# A nanobody against the Mailhella HigA antitoxin

The binder covers a surface formed by the N-terminal segment, a short central stretch and the C-terminal helix of its target, a HigA family addiction module antitoxin from Mailhella. All structures here, and all gains, losses and ties, come from computation rather than measurement.

Target sequence: MIIPQHPGFELGERIQQKGMTMSDFARAIHVSPSRISELVAGKRSLSIDSAYKISQAFNTPMNYWMMKQMEYDIFYKELAESA

Starting nanobody: QVQLQESGGGLVQPGGSLRLSCAASGLTSRILLMGWFRQAPGKEREFVAMIATRFGSTDYADSVKGRFTISRDNGKNTVYLQMDSLKPEDTAVYYCAALTRPGGHPYDPRYWDSWGQGTQVTVSS

The predicted pose of the binder on its target:
């Protein structure tokens, strides 16, 4: 069982690989800059709408991002409830 | 608040072993992860190992895989780092840390909310 990373970590890396700032990327995909910043920092869960727009930007399947978010959320929810 | 107390650091020859301990007290029921980070002179604090306290799931930095083992004492809030086959590059101050809320990236020390005082590990050739 692997401790998952928030999908925002990979999002931040991929934005950097494109040579863009988070603000530039956010504008390019029509998402607010604050939402992208919060996602990259792991402070916000991906919505279906954001996952779709991000998938289009990186030409990835939509379920790629949503599955990472789900794995993260489920892991920490179960860990917190087991306390 | 969670309080963390490390012990077990010291001086050891290359190839030797040390076992670090970290005892947690306070609001320990809120702990999600416990882990070890290290900081060598002139370097940033870096991830070494972590354990999800209730699940027992572990993860390690690539540089220590196969040599270091993180574990916990069931029934106690004590976490151990068994360090075998020590190398001079393992010389650092080792810090115990606890994470009580999800958020950010657990390999990044900035997202851990409780820290011990640190214990020195020196591997001299």
């Amino acid at each position: 069982m692997i401790i998952p990373q928030h999908p925002g970590f990979e999002l931040g890396e991929r934005i950097q690989q494109k040579g863009m700032t988070m603000s530039d990327f956010a504008r390019a995909i029509h998402v607010s800059p604050s939402r992208i910043s919060e996602l990259v920092a792991g402070k916000r869960s991906l919505s279906i709408d954001s996952a779709y727009k991000i998938s289009q930007a990186f030409n990835t399947p939509m379920n790629y991002w949503m599955m990472k978010q789900m794995e993260y959320d489920i892991f920490y929810k179960e860990l917190a409830e087991s306390a | 608040q969670v309080q963390l107390q490390e012990s077990g650091g010291g001086l050891v020859q290359p190839g030797g072993s040390l076992r670090l301990s970290c005892a947690a007290s306070g609001l320990t029921s809120r702990i999600l992860l416990m882990g070890w980070f290290r900081q060598a002179p002139g370097k940033e604090r870096e991830f070494v190992a972590m354990i999800a306290t209730r699940f027992g799931s572990t993860d390690y930095a690539d540089s220590v895989k196969g040599r270091f083992t993180i574990s916990r004492d069931n029934g106690k809030n004590t976490v151990y780092l068994q360090m075998d086959s020590l190398k001079p590059e393992d010389t650092a101050v080792y810090y115990c840390a606890a994470l009580t809320r999800p958020g950010g990236h657990p390999y990044d020390p900035r997202y851990w909310d409780s820290w011990g005082q640190g214990t020195q590990v020196t591997v001299s050739s």

Numbering runs sequentially along each chain, not by an antibody scheme. At the outset, the binder's CDR1 and CDR2 lie against the target's C-terminal helix, CDR2 also reaches target Met1 and Ile3, and CDR3 lies among target Gln5, Phe9, Ala41, Gly42, Tyr72 and Tyr76. Every substitution is in the binder, and each mutant is compared with the parent sequence, the best design up to that point.

## 1. F55L/H105F

F55L/H105F is predicted to stabilize the complex and becomes the parent sequence. In CDR3, His105 touches only target Phe9, whereas Phe105 also reaches His6, Gly8, Val40, Ala41 and Gly42. In CDR2, Leu55 gives up target Met1 but keeps Phe75, Glu78 and Leu79. The less polar ring at 105 plausibly suits its largely nonpolar surroundings, although neither substitution is tested alone.

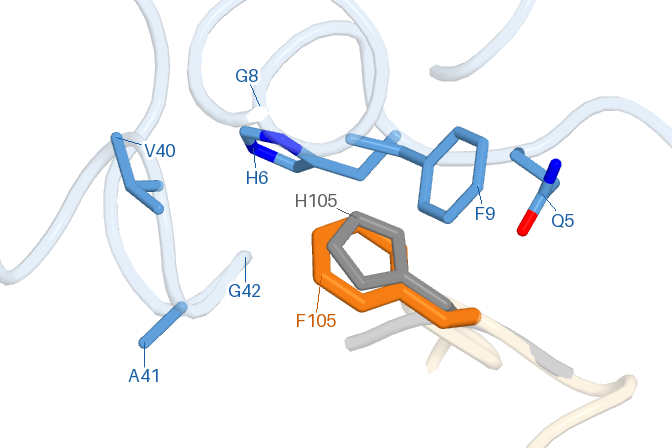
H105F beside target Phe9, Val40 and Ala41, with the old side chain gray, the new one orange and target residues blue. Each close-up shows one of several predicted models, with close polar atoms joined by dashes; a bond that most other predictions lack is treated as absent in the text.

## 2. R54K/G103P

R54K/G103P leaves predicted affinity about the same, so the parent sequence stays. Lys54 still touches target Ser82 but lacks arginine's hydrogen bond to its backbone. Pro103 packs against target Tyr76, and the backbone hydrogen bond at 103 moves from Tyr76 to Tyr72. Gains and losses may cancel.

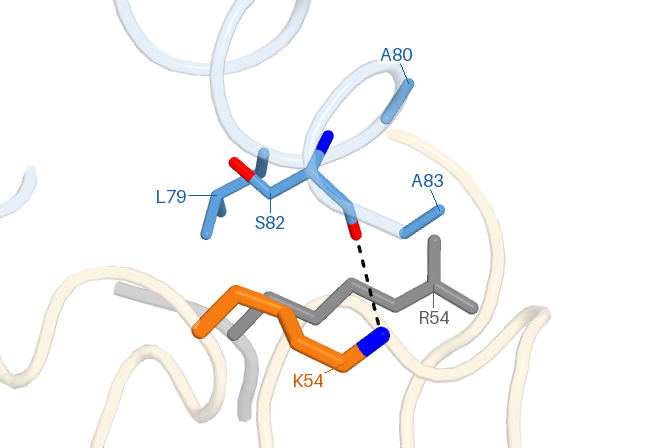
R54K near target Leu79, Ser82 and Ala83.

## 3. L55P/F105S

The L55P/F105S mutant underperforms in silico and is dropped. Pro55 loses leucine's hold on the target's C-terminal helix. Ser105 hydrogen-bonds to target Gln5 and still touches Phe9, but leaves the rest of phenylalanine's site. New polar contacts, including a salt bridge from binder Arg54 to target Glu78, apparently cannot replace the lost packing.

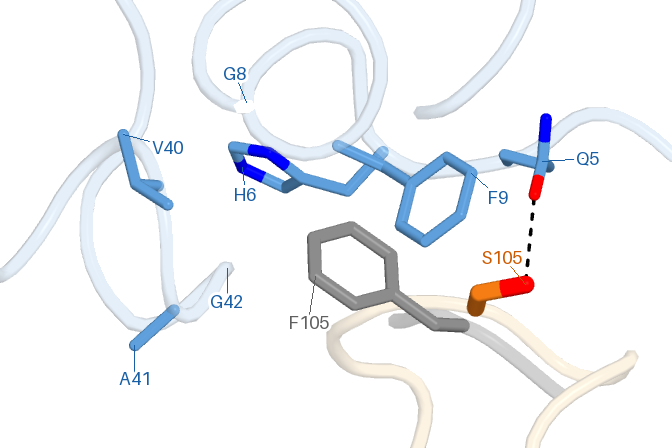
F105S among target Gln5, Phe9 and Val40.

## 4. R54A/G103T

R54A/G103T is predicted to bind more weakly and is set aside. Ala54 touches target Ser82 without hydrogen-bonding to it. Thr103 shifts its backbone bond from target Tyr76 to Tyr72, as proline does, but adds no packing. Binder Pro102 also loses its packing on target Tyr72, so the cost could arise in either loop.

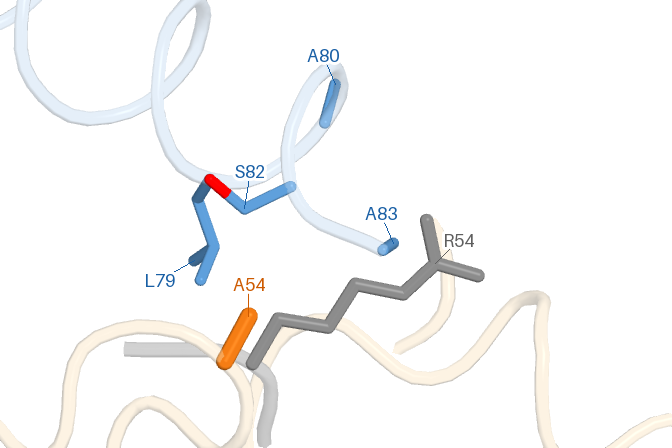
R54A beside target Leu79, Ser82 and Ala83.

## 5. S57N/Y107D

Predicted affinity decreases with S57N/Y107D, and the parent sequence stands. Asn57 keeps serine's contacts with target Ile3 and Phe75. Asp107 replaces tyrosine's packing against target Gln5 with a hydrogen bond, perhaps a poor exchange given the cost of stripping water from a carboxylate.

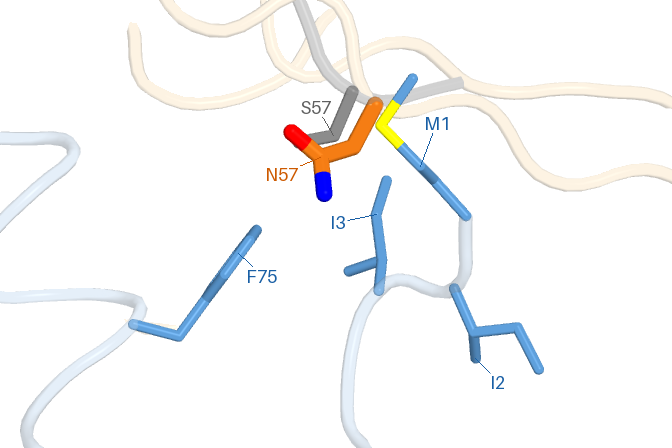
S57N next to target Met1, Ile3 and Phe75.

## 6. L32F/Y107Q

L32F/Y107Q is predicted to diminish binding and is not kept. In CDR1, Phe32 adds target Tyr76 to leucine's contacts with Leu79 and Ala80. However, Gln107 finds no lasting partner, and binder Pro102 stops packing on target Tyr72. Either the lost tyrosine or crowding by the new ring could be responsible.

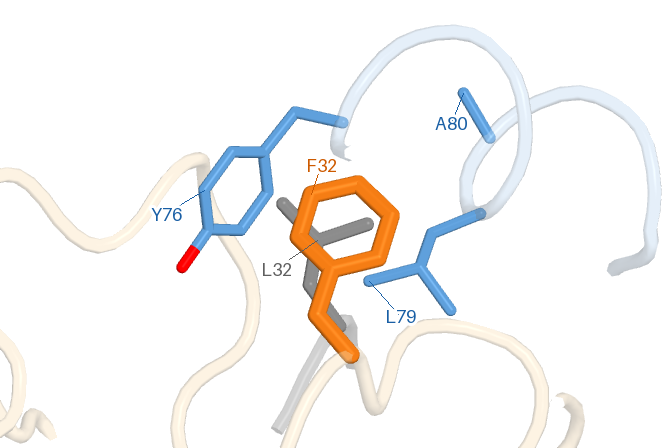
L32F facing target Tyr76, Leu79 and Ala80.

## 7. R54K/S57N

R54K/S57N performs about as well as the parent sequence in silico and does not replace it. This time Lys54 retains the hydrogen bond to the backbone of target Ser82, while Asn57 adds target Met1 to Ile3 and Phe75. Both substitutions appear tolerated, which points toward Asp107 as the liability in mutant 5.

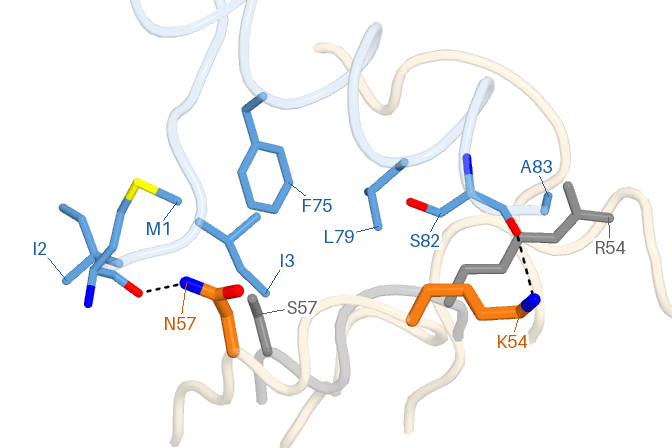
S57N and R54K with target Ile3, Phe75, Leu79 and Ser82.

## 8. L55Y/P109E

L55Y/P109E is predicted to destabilize the complex severely and is discarded. Leu55 lies on target Phe75, Glu78 and Leu79 in the parent sequence, while CDR3 Pro109 has no stable target contact. The mutant cannot be placed reliably, so contacts offer no explanation. Since phenylalanine fits at 55 initially, ring size alone seems an unlikely cause.

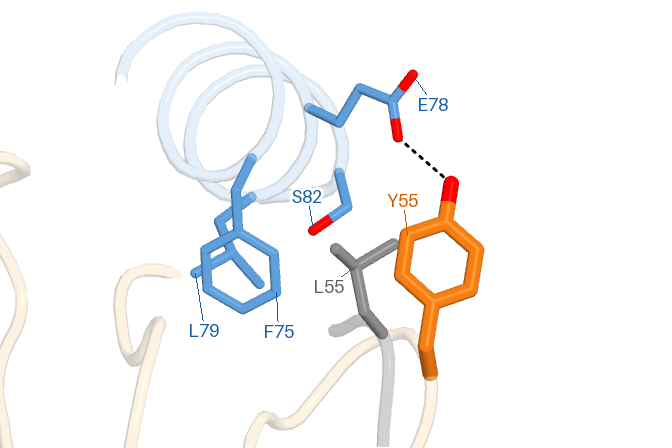
L55Y near target Phe75, Glu78 and Leu79.

## 9. S57T/W112Y

Predicted affinity decreases sharply for S57T/W112Y, which is also dropped. No dependable binding geometry emerges. Ser57 sits against target Ile3 and Phe75, where a branched threonine might fit poorly. Trp112 makes no sustained target contact but could support the shape of CDR3. Both explanations are conjecture.

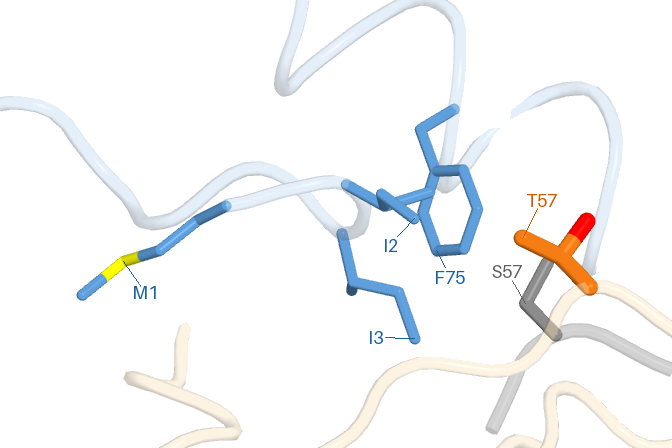
S57T beside target Ile3 and Phe75.

## 10. F105W/P106N

F105W/P106N underperforms in silico, leaving the parent sequence in place. Trp105 hydrogen-bonds to the backbone of target Val40, but its packing narrows to Phe9 and Val40. Asn106 hydrogen-bonds to target Pro4, Gln5 and Tyr76, where proline only grazes the surface. Binder Gly104 loses its backbone bond to target His6, suggesting that the added bonds come with a less favorable loop position.

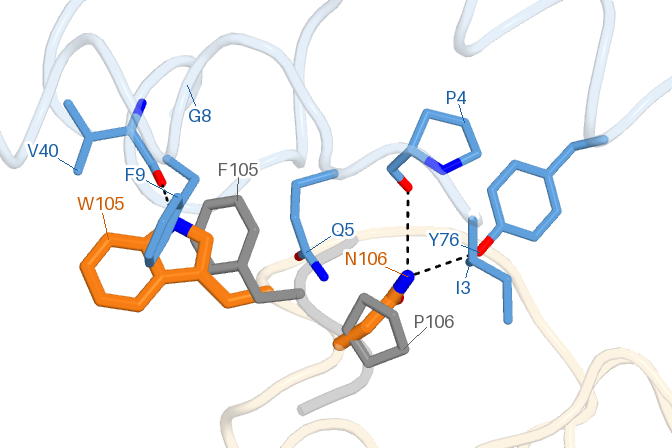
F105W and P106N with target Pro4, Gln5, Phe9, Val40 and Tyr76.

## 11. L32V/S57E

L32V/S57E is predicted to bind far more weakly and is rejected. Its placement is too uncertain to give contacts. Valine may fall short of target Leu79 and Ala80, which Leu32 covers, and Glu57 would bring a charge toward the nonpolar target residues Ile3 and Phe75.

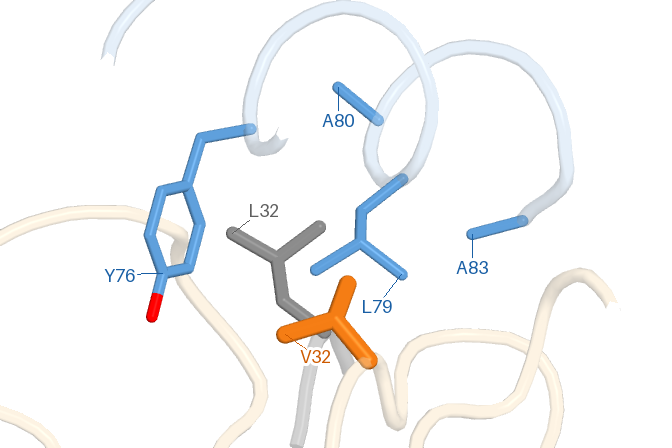
L32V opposite target Leu79 and Ala80.

## 12. T53L/G103E

The T53L/G103E mutant underperforms heavily in silico and is not carried forward. In the parent sequence, CDR2 Thr53 only brushes target Leu79, and the Gly103 backbone bonds to target Tyr76. Glutamate might be awkward beside the target's tyrosines, but without a trustworthy model of the complex the cause stays open.

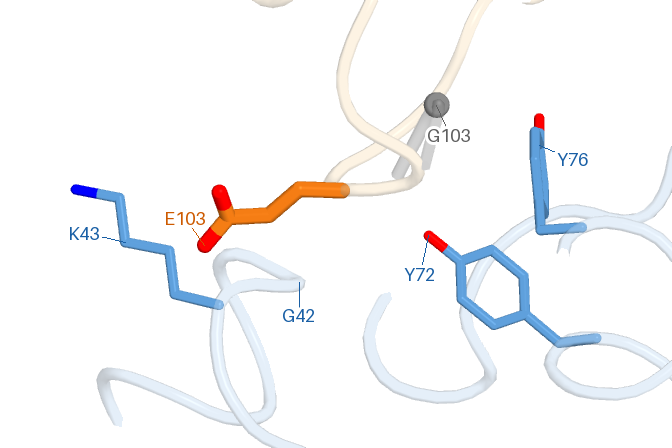
G103E laid onto the parent sequence's pose, near target Lys43, Tyr72 and Tyr76.

## 13. T58L/G104L

T58L/G104L is predicted to boost binding and becomes the parent sequence. Leu104 keeps glycine's backbone bond to target His6, loses the one to Tyr72, and packs against His6, Gly8, Phe9 and Ala41. Binder Phe105 gives up target His6 and Gly8 and now lies on Gln5 and Phe9. CDR2 position 58 hardly meets the target with either residue, so leucine filling the site beside Phe9 is the likelier source of the gain.

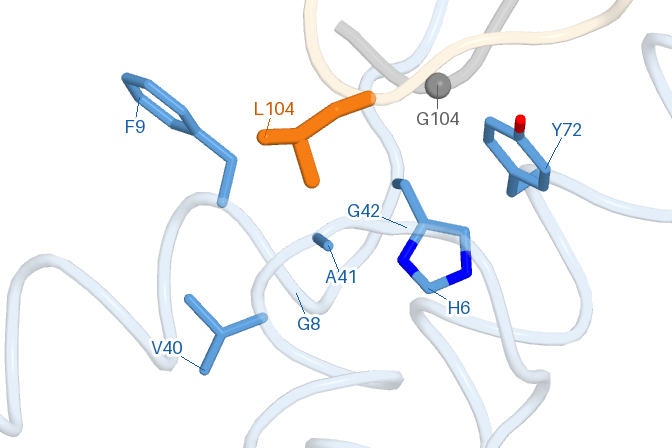
G104L among target His6, Gly8, Phe9 and Ala41.

## 14. P106V/Y107M

P106V/Y107M is predicted to destabilize the complex and is left behind. Val106 trades proline's packing on target Gln5 for a backbone hydrogen bond. Met107 makes no lasting contact, though Tyr107 itself only skims target Ile3 by now. These residues may matter partly by shaping CDR3.

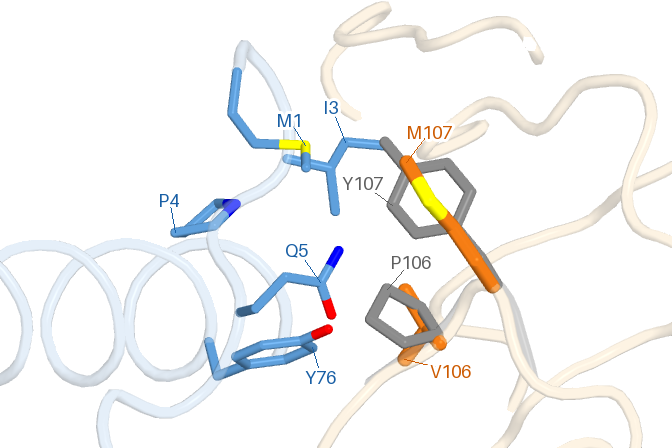
P106V and Y107M near target Ile3, Gln5 and Tyr76.

## 15. L58T/G103P

Predicted affinity increases with L58T/G103P, making it the parent sequence. The restored Thr58 remains peripheral. Pro103 keeps the backbone bond to target Tyr72 and adds packing on Tyr76, while binder Pro102 gains its own backbone bond to Tyr72. Proline may stiffen the loop in a useful shape. Its neutral showing in mutant 2, alongside Lys54 and Gly104, suggests that any benefit depends on context.

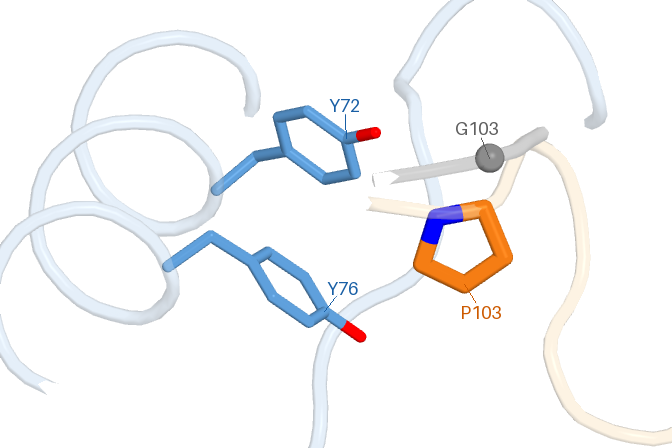
G103P beside target Tyr72 and Tyr76.

## 16. L55G/L104V

L55G/L104V is predicted to bind more weakly and is not retained. Gly55 loses leucine's contacts with target Phe75 and Leu79. The shorter Val104 keeps target His6 and Phe9, including the backbone bond to His6, but no longer reaches Gly8 or Ala41. Both substitutions remove nonpolar packing.

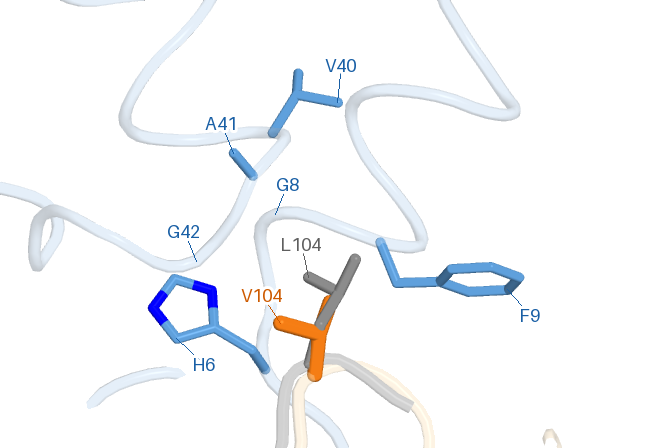
L104V with target His6, Gly8, Phe9 and Ala41.

## 17. S29I/L55G

S29I/L55G has little effect on predicted affinity, and the parent sequence remains. Gly55 again loses target Phe75 and Leu79, while CDR1 Ile29 rests on target Ala83, which serine scarcely reaches. Either isoleucine compensates, or Leu55 is dispensable and Val104 accounts for most of the previous mutant's loss.

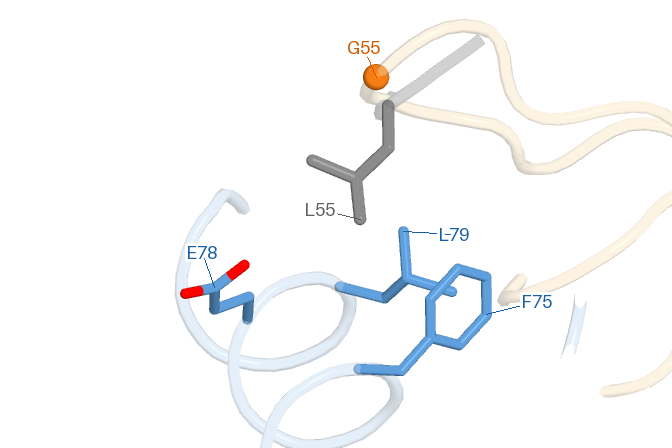
L55G near target Phe75, Glu78 and Leu79.

## 18. L104H/F105I

L104H/F105I is predicted to diminish binding greatly and is discarded. His104 keeps most of leucine's contacts, apart from target Gly8, and adds Gly42 and hydrogen bonds to the backbones of Phe9 and Val40. Ile105 keeps target Phe9 but loses Gln5. The contacts do not explain so large a drop, though burying a polar ring and losing the aromatic neighbor may contribute.

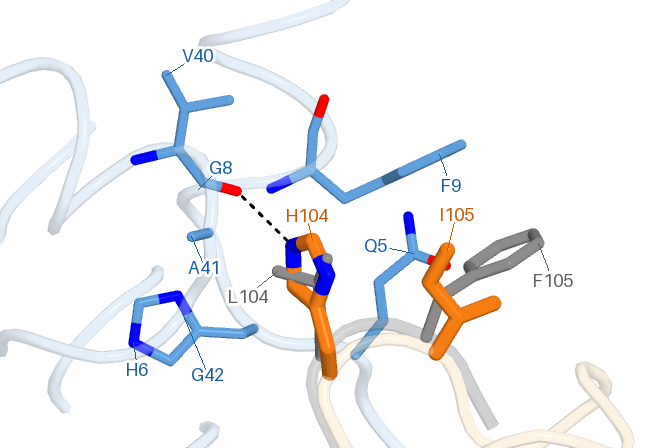
L104H and F105I among target Gln5, Phe9, Val40 and Ala41.

## What this target wants from a binder

The best design is mutant 15, which carries F55L/G103P/G104L/H105F. It is predicted to bind far more tightly than the starting nanobody, with a confidently modelled interface.

Final sequence: QVQLQESGGGLVQPGGSLRLSCAASGLTSRILLMGWFRQAPGKEREFVAMIATRLGSTDYADSVKGRFTISRDNGKNTVYLQMDSLKPEDTAVYYCAALTRPPLFPYDPRYWDSWGQGTQVTVSS

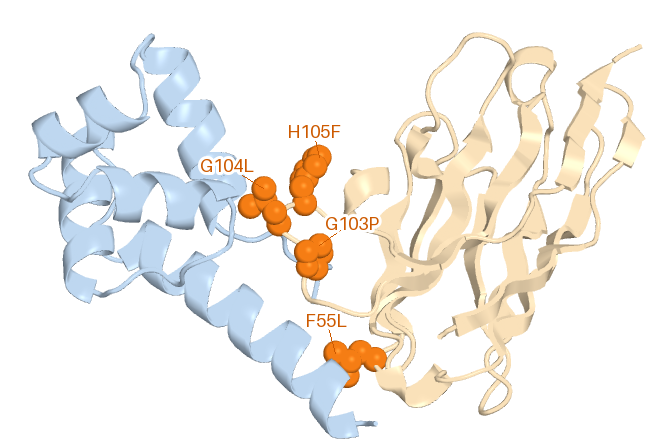
The whole final complex, with the target pale blue, the binder pale orange and side chains that differ from the start as orange spheres.

The predictions favor a nonpolar CDR3 tip. Binder Pro102 and Pro103 lie against target Tyr76 and bond through their backbones to Tyr72. Leu104 fills the site lined by target His6, Gly8, Phe9 and Ala41, Phe105 covers Gln5 and Phe9, and Pro106 rests on Gln5. Tyr107 is worth keeping, since every mutant replacing it scores lower.

Along the target's C-terminal helix, the models favor leucine at binder 32, against Leu79 and Ala80, and a long basic residue at 54, near Ser82. Leu55 suits target Phe75 and Leu79 but may be replaceable. Binder Leu33, Met50 and Ser57 cover target Ile3, and position 57 accepts serine or asparagine.

The predictions discourage trading packing at 104 to 107 for extra hydrogen bonds, introducing acidic residues at 57, 103 or 107, and assuming that Pro109 and Trp112 are free to change because they lie off the interface. Because all substitutions come in pairs, each single-position preference remains an inference.